The target is an NAD(P)-binding domain-containing protein from Euechinoidea, possibly a single domain of it: MKFAIVGATGGSGLCIVRQALDGGHEVTAIVRNKAKLEDIQHDSFKVVEGDVFSAESLQPHFEGCDAVFSCLGSQSLIYSTTIYSAPMRAIVTAMRGAQVKRILMMSSWYVKVDPDDDPGYMARWVVRSMLSKPLADLTVMEQFLEDEGQDIDYTIVKPPHLIDGPSTGQEIVVEIGRQFCDTQIRKMSRADVARFMLANVKTEEHFKKALAIGIKS

The starting design is an 88-residue minibinder: SNDDFDDYDATEEELEDMEERLRAFRAALAFFLAILLAYRRNKRNGGDTGMSDEEYEEFAREYRGYVEMFLDLYRIFLRLRERYRRRQ

A model of the two together, with the target as the first chain:
């Protein structure tokens, strides 16, 4: 398959690039700074400069792709009001122009809090006090896809706290339509998230769904 | 992602906000630790803790996970602050 990857210089995006190439796929990475990817030498790999806020910048690089991966979202200290939502609008616009329907994108646990699905006292305290600002724009991003993205086969992938490290090969729990998983493990390697996303490009059950994912305890 | 934020040019105001929120997170961790220590003290003294041993172990596991999260976020903050310092 041929994939376009946005956020490819990030830890999660780099994992997707490497695993997709190892799986025999063609990869176009759209990046702000090509220097971070100069070490990857592969005949099926192309690096292009692009602006994730500009559909016109993205569209040529989506043409002929089977799917788009967006790795811009995860737990972050950076709290621009549109840092996640504005790129997603540009990506979807570019996908429509390129006639690409499939996207998997990263969000996070606890985005779009469900008052009837209590994550517990610590999680509520942390979300309310520490994470409320970064989760607000991810909420806008997710709501945009739900309201305006029904012509797109999107999957919103919502991991817990991300760490670096190799794929563990451990079983990945999926909770469709929830904001967290029932697991005692509250972290996940970026390599395991990448493994999940690549394994589920064609999983139609996940189309137009938000998935909380985690490591089975 | 760590790498997505290694080359982000945070403003002074953003760094101050990040630091303030990290301080609040550290204060929350201190409060959660106090709860764990109070349970252990009351259990040792034969008192009613209001929490089963299983509930305590789950709370302790969750606490340790948030400590790890704090350390990871603090490391990211330090990298962004160093990048800011170099630009000055």
């Amino acid at each position: 398959m041929k994939f376009a990857i946005v956020g490819a210089t990030g830890g999660s995006g780099l994992c997707i690039v490497r695993q997709a190439l190892d799986g025999g796929h063609e990869v176009t990475a759209i990046v702000r700074n090509k220097a971070k990817l100069e070490d990857i030498q592969h005949d099926s790999f192309k690096v292009v400069e692009g602006d994730v806020f500009s559909a016109e910048s993205l569209q040529p690089h989506f043409e002929g792709c089977d799917a788009v991966f967006s790795c811009l979202g995860s737990q972050s200290l950076i709290y621009s009001t549109t840092i996640y939502s504005a790129p997603m609008r540009a990506i979807v616009t570019a996908m429509r122009g390129a006639q690409v329907k499939r996207i998997l994108m990263m969000s996070s646990w606890y985005v779009k809090v469900d008052p009837d699905d209590d994550p517990g006292y610590m999680a509520r305290w942390v979300v309310r006090s520490m994470l409320s600002k970064p989760l607000a724009d991810l909420t806008v991003m997710e709501q945009f896809l739900e309201d305006e993205g029904q012509d797109i086969d999107y999957t919103i992938v919502k991991p817990p706290h991300l760490i670096d490290g190799p794929s563990t090969g451990q079983e990945i729990v999926v909770e469709i339509g929830r904001q967290f998983c029932d697991t005692q493990i509250r972290k996940m390697s970026r390599a395991d998230v990448a493994r999940f996303m690549l394994a589920n490009v064609k999983t139609e059950e996940h189309f137009k769904k938000a998935l909380a994912i985690g490591i089975k305890s | 992602s760590n790498d997505d934020f290694d080359d982000y040019d945070a403003t002074e105001e953003e760094l101050e906000d990040m630091e303030e929120r990290l301080r609040a997170f550290r204060a929350a961790l201190a409060f959660f630790l106090a709860i764990l220590l109070a349970y252990r003290r009351n259990k040792r003294n034969g008192g009613d803790t209001g929490m089963s041993d299983e509930e305590y172990e789950e709370f302790a596991r969750e606490y340790r996970g948030y400590v790890e999260m704090f350390l990871d976020l603090y490391r990211i903050f330090l990298r962004l602050r160093e990048r800011y310092r170099r630009r000055q």

The site includes a largely hydrophobic helical face of the target (Met122, Trp125, Val126, Met130) and a nearby loop bearing Leu77 and Ile78, bordered by the polar Lys133, His161, Arg186 and Lys187. The binder lays two helices across it, while its N-terminal loop reaches toward the target's Gly10. All structures and binding effects described here are computed predictions, not measurements.

Round 1 tests F31H in the binder's first helix, where Phe31 has no consistent contact with the target. The variant outperforms the starting design in silico and becomes the parent, the best design so far and the base for further replacements. His31 hydrogen-bonds to the target's Tyr121 and lies against both it and Trp125. Histidine probably suits this spot because it combines a flat ring with nitrogens that can pair with a tyrosine hydroxyl.

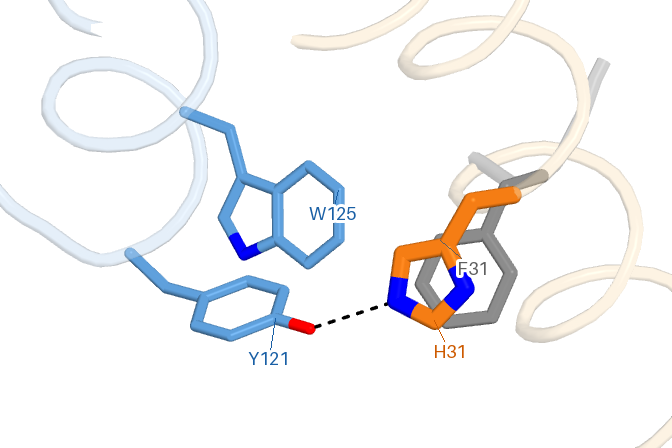
F31H, with the old side chain in gray, the new one in orange and the target's Tyr121 and Trp125 in blue. The close-ups each come from a single predicted structure, whose polar contacts are dashed; the description keeps to bonds found in a majority of the models.

In round 2, A28P replaces a first-helix alanine that only grazes the target's Trp125 and Ser129. It underperforms the parent in silico and is dropped. Pro28 rests on Trp125, but contacts earlier in the helix disappear, including that of the binder's Leu22 with the target's Met130. Proline lacks a backbone amide hydrogen and may distort the helix.

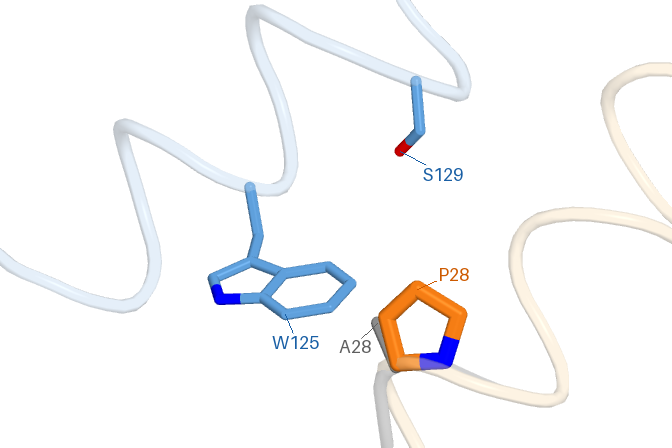
A28P beside the target's Trp125 and Ser129.

Round 3 makes E62Y in the second helix, where Glu62 touches the target's Met122 and forms a salt bridge with Arg186. In silico this underperforms the parent, so glutamate stays. Tyr62 keeps both neighbors and hydrogen-bonds to Arg186, but a neutral side chain is probably a poor substitute for the charge pair.

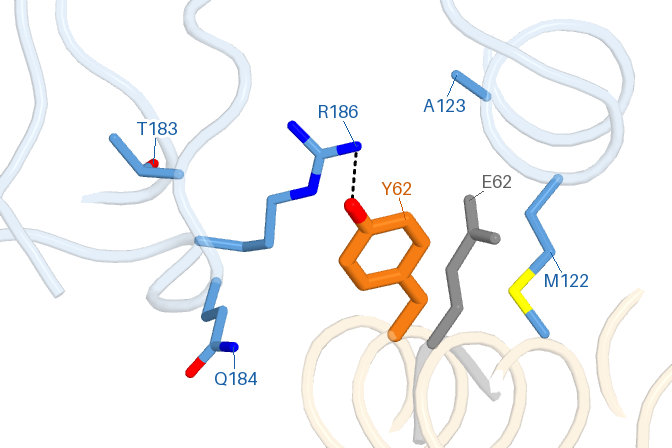
E62Y with target residues including Met122, Gln184 and Arg186.

Round 4 tries F25M at a first-helix phenylalanine that sits on the target's Val126 and Met130. The replacement underperforms in silico and is set aside. Met25 reaches the same residues, while contacts shift around the target's Leu77 to Thr81. A rigid ring may cover this hydrophobic patch better than a flexible chain, though the contacts do not settle it.

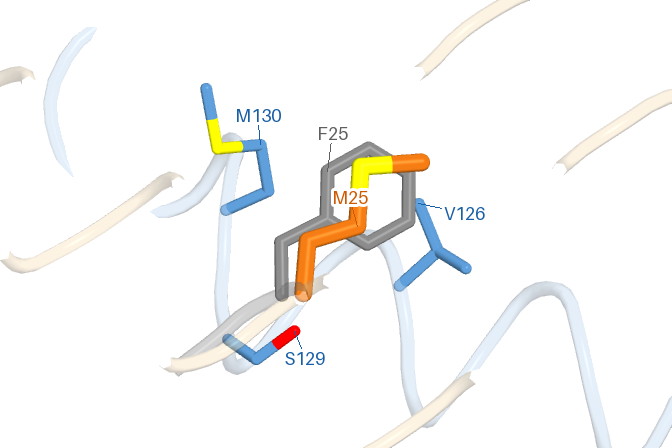
F25M near the target's Val126, Ser129 and Met130.

Round 5 combines F25Y+D72K+R83Q. In the parent, Phe25 covers the target's Val126 and Met130, Asp72 hydrogen-bonds to its His161, and Arg83 has no regular partner on the target. The combination underperforms by a wide margin in silico and is discarded. No reliable bound arrangement emerges, so there are no new contacts to read. A hydroxyl in a hydrophobic patch or a lysine facing His161 could be costly, but neither is tested alone.

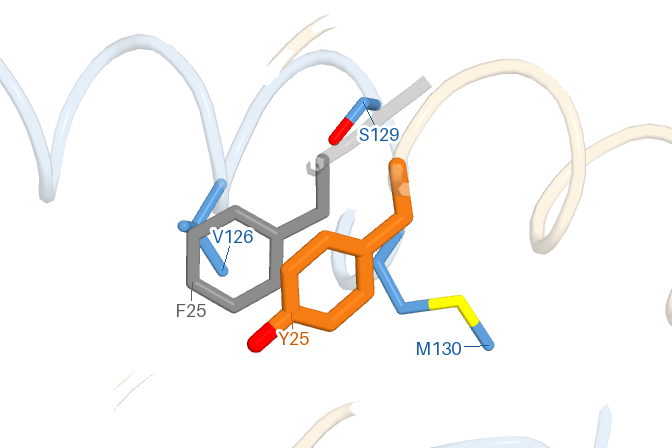
The F25Y replacement with the target's Val126, Ser129 and Met130.

Round 6 applies E62A to the glutamate that meets the target's Met122 and Arg186. The result underperforms the parent in silico and is not kept. Ala62 still touches both residues but cannot form the salt bridge. With a large and a small neutral side chain both falling short, charge is the likely contribution of Glu62.

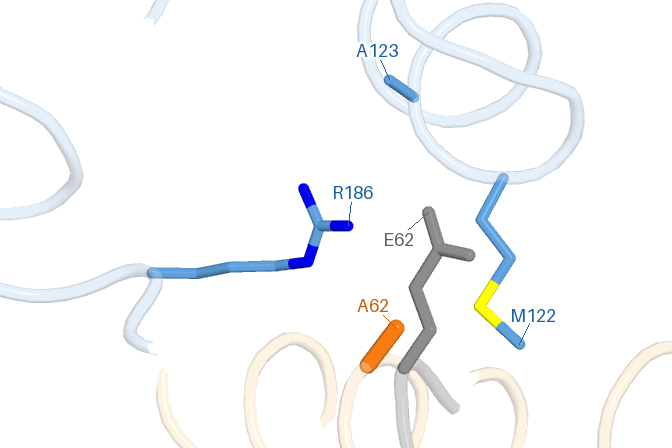
E62A next to the target's Met122, Ala123 and Arg186.

Round 7 introduces L73Y in the second helix, where Leu73 contacts the target's Met130. This design outperforms the parent in silico and takes its place, now carrying F31H+L73Y. Tyr73 retains Met130 and also reaches the target's Ser76, Leu77, Ile78, Leu131 and His161. The larger ring appears to fill space that leucine leaves open, and the partly polar surroundings may accommodate its hydroxyl.

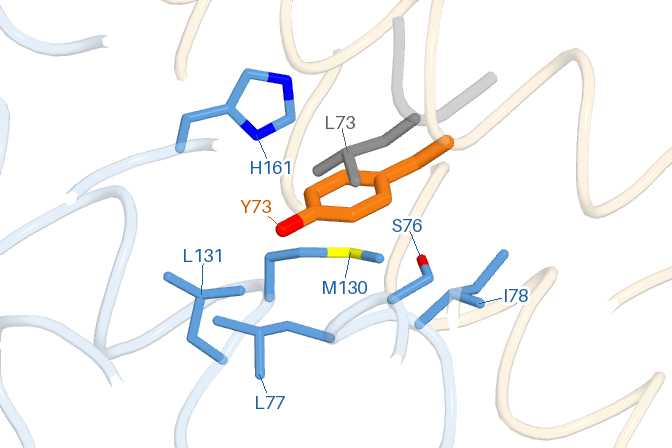
L73Y among the target's Ser76, Leu77, Ile78, Met130, Leu131 and His161.

In round 8, F59V+E62N+I76Y alters the second helix. Phe59 lies on the target's Tyr121 and Met122, Glu62 pairs with its Arg186, and Ile76 skims its Ser76 and Ile78. The variant heavily underperforms in silico, leaving the parent unchanged. Val59 keeps Met122 but loses Tyr121, Asn62 trades the salt bridge for a hydrogen bond, and Tyr76 meets the target's Leu77. Losing the charge fits the earlier results at position 62, although each replacement's share is unknown.

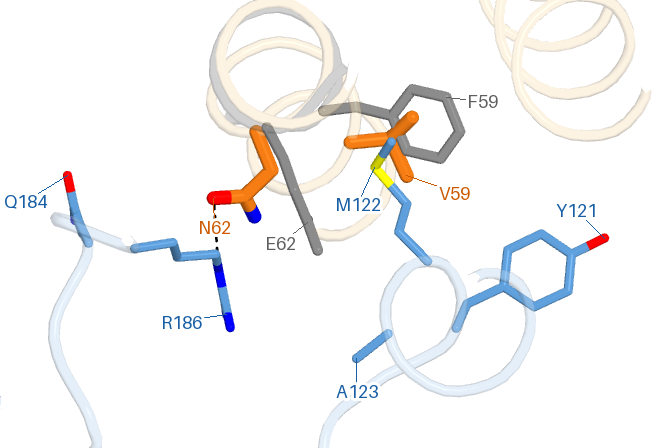
E62N and F59V with target residues including Tyr121, Met122 and Arg186.

Round 9 tests N2F+D4N+R21E. The binder's Asn2 brushes the target's Arg190, Asp4 touches its Gly10, and Arg21 hydrogen-bonds to its backbone at Ile78 and Met130. In silico the set underperforms the parent greatly and is rejected. Phe2 finds the target's Gln75 and Ser76, but Asn4 and Glu21 make only glancing contacts. Glutamate cannot donate hydrogen bonds to backbone carbonyls as arginine does, which is one plausible cause among these joint changes.

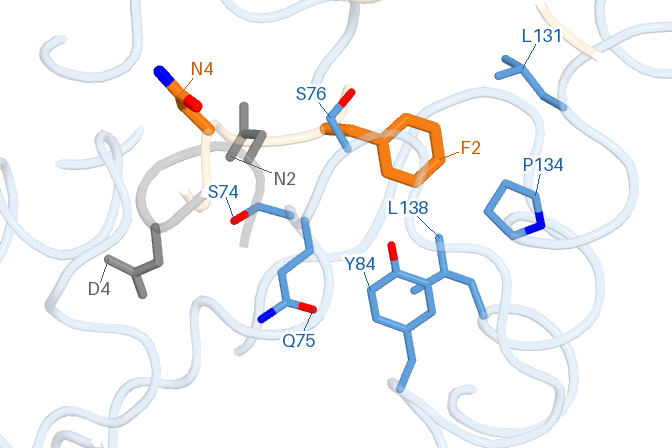
N2F and D4N near the target's Ser74, Gln75 and Ser76, with the old binder laid onto the new pose.

Round 10 reverses a charge with R44E, at a first-helix position lacking any persistent target contact. The variant roughly matches the parent in silico and is not adopted. Glu44 does not engage the target either, which probably explains the indifference.

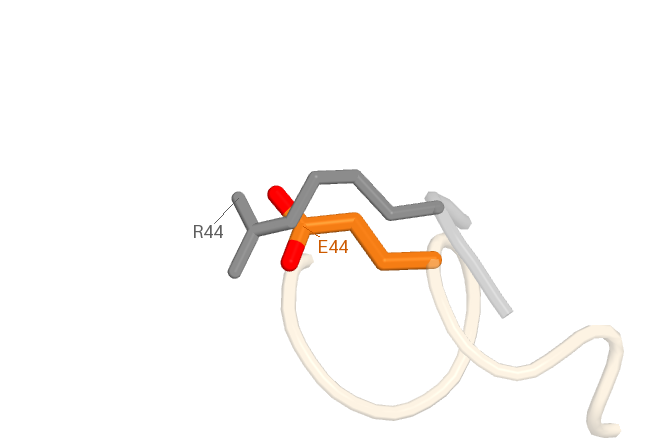
R44E, with no target residue close enough to be drawn.

Round 11 makes H31Y, replacing the histidine that hydrogen-bonds to the target's Tyr121 and also touches Trp125. It underperforms in silico, and His31 remains. Tyr31 leans on Tyr121 without the hydrogen bond or the Trp125 contact. Since phenylalanine also trails histidine, the smaller ring and the placement of its nitrogens seem to matter more than aromatic character alone.

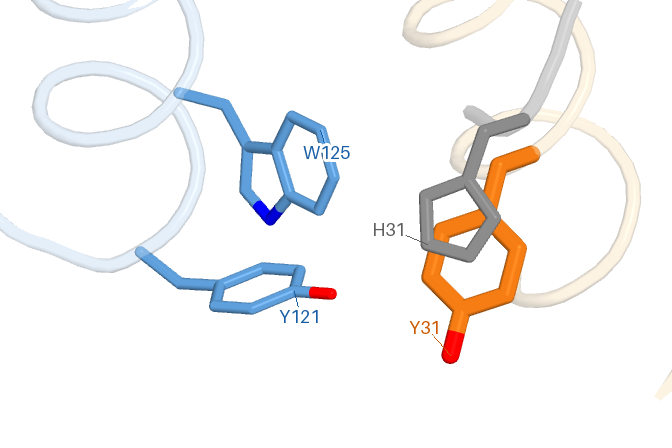
H31Y beside the target's Tyr121 and Trp125.

Round 12 brings together F32Y+D72N+Y73Q. Phe32 nestles against the target's Tyr121, Met122 and Trp125, Asp72 bonds to its His161, and Tyr73 spans the region between its Leu77, Met130 and His161. This variant underperforms severely in silico and goes no further. Its placement on the target is too uncertain to interpret. Adding polarity at position 32 and removing the charge at 72 or the ring at 73 could all contribute.

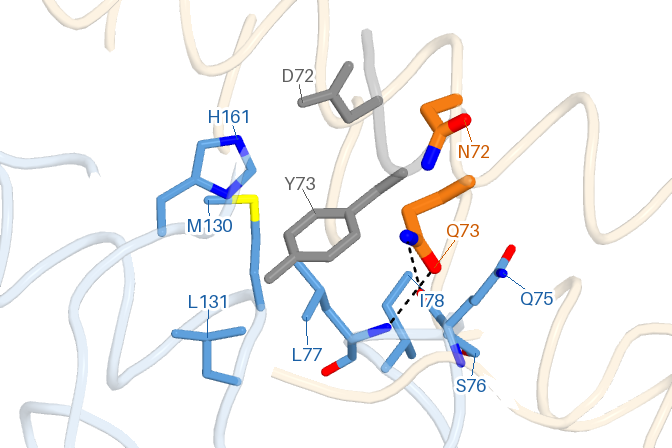
Y73Q and D72N with target residues including Leu77, Met130 and His161.

Round 13 places D3S in the N-terminal loop, where Asp3 lightly contacts the target's Thr9, Gly10, Gly11 and Lys36. The outcome in silico is about level with the parent, which is retained. Ser3 makes a backbone-to-backbone hydrogen bond with Gly11, and the binder's Asp4 gains a salt bridge to the target's Arg190. The contacts do not explain why these additions bring no clear predicted benefit.

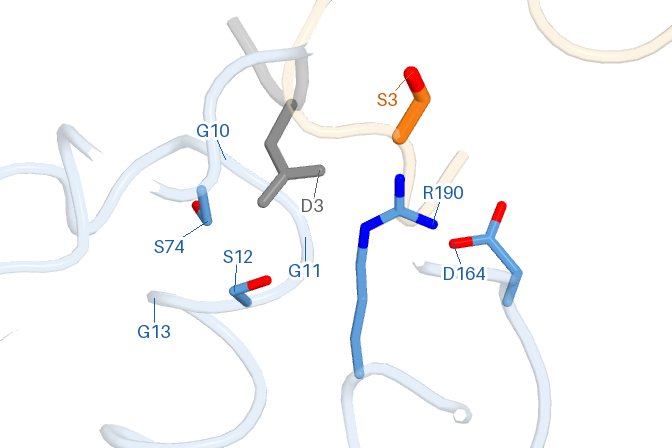
D3S with target residues including Gly11, Asp164 and Arg190.

In round 14, F5W enlarges a loop residue that rests on the target's Tyr79. It performs on a par with the parent in silico, so Phe5 stays. Trp5 leaves Tyr79 and sits loosely near the target's Thr9, Gly10 and Leu14, suggesting that the loop can rearrange at little cost.

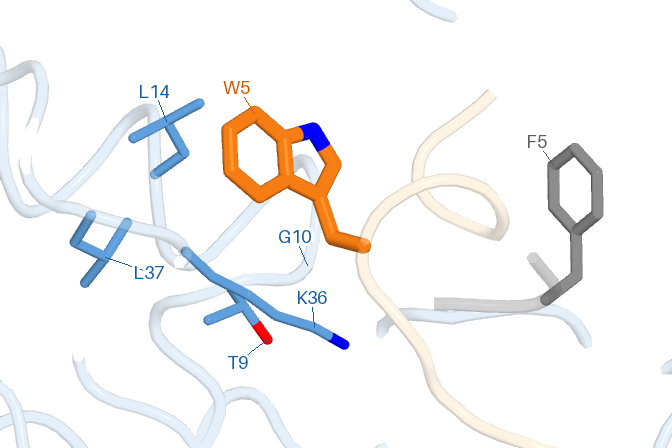
F5W near the target's Thr9, Gly10 and Leu14, with the old binder overlaid on the new pose.

Round 15 tries D3S+D7G+A34R. Asp3 is at the fringe of the target's Gly10 region, Asp7 grazes its Asn33 and Lys36, and Ala34 has no stable target contact. The set essentially ties with the parent in silico and is not carried forward. Ser3 hydrogen-bonds to the target's Gly11 and Asp164, while Gly7 and Arg34 find no lasting partner. Gains in the loop may be offset by losses along the first helix, such as the bond from Asp17 to the target's Ser80.

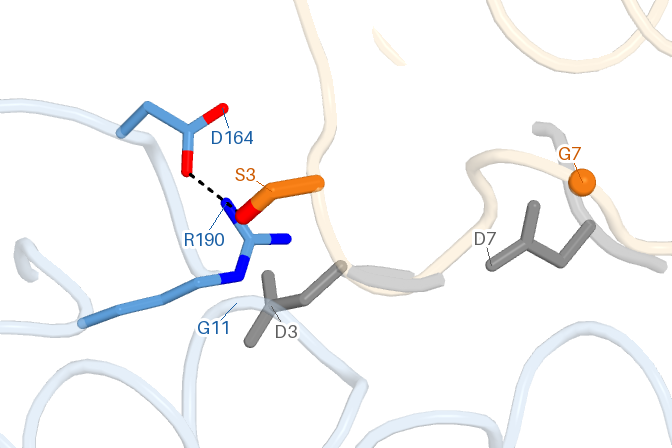
D3S and D7G with the target's Gly11, Asp164 and Arg190, the old binder superimposed on the new pose.

Round 16 combines D3S+M18F+R44E. Met18, in the first helix, lies against the target's Ile78 and Tyr79, while Asp3 skims the Gly10 region and Arg44 is off the interface. The combination outperforms the parent in silico and replaces it. Phe18 settles on the target's Leu77 and Met130, the binder's Ser1, Asn2 and Ser3 hydrogen-bond to the target's Asp164, and Glu44 stays unengaged. Aromatic packing and a better-seated N-terminus may both help. D3S and R44E each change little alone, but M18F is never tested separately, so its own effect cannot be told from a joint one.

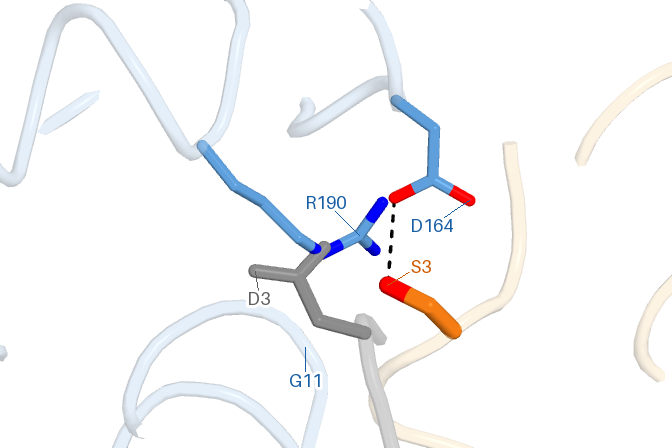
D3S beside the target's Gly11, Asp164 and Arg190, with the old binder laid onto the new pose.

The best design overall carries D3S+M18F+F31H+R44E+L73Y and far outperforms the start in silico, with a confidently predicted interface: SNSDFDDYDATEEELEDFEERLRAFRAALAHFLAILLAYRRNKENGGDTGMSDEEYEEFAREYRGYVEMFLDYYRIFLRLRERYRRRQ

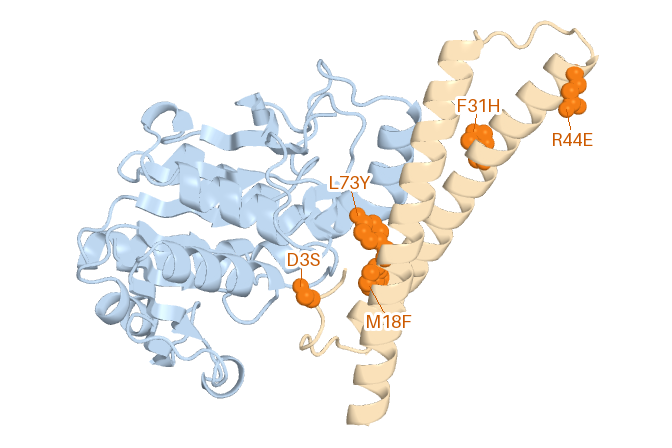
The final complex, with the target in pale blue, the binder in pale orange and side chains that differ from the start as orange spheres.

For this target, the predictions favor a binder that covers the hydrophobic surface with rings. Phe25 does better than methionine on the target's Val126 and Met130, and Tyr73 better than leucine between its Leu77, Leu131 and His161. Phe18 adjoins this patch, and Phe32 and Phe59 cover the target's Tyr121 and Met122, although evidence for these three comes only from combined replacements. Beside the target's Tyr121 and Trp125, position 31 favors a hydrogen-bonding histidine over phenylalanine or tyrosine.

Around that core, the predictions favor a negative charge at binder position 62, facing the target's Arg186. Less directly, they support keeping Arg21 as a donor to the target's backbone and Asp72 as a partner for its His161. They argue against proline at helical position 28, neutralizing Glu62, and stripping rings from the interface. Position 44 and loop positions 3 and 5 tolerate the single replacements tried, and extra hydrogen bonds from that loop do not by themselves ensure better predicted binding.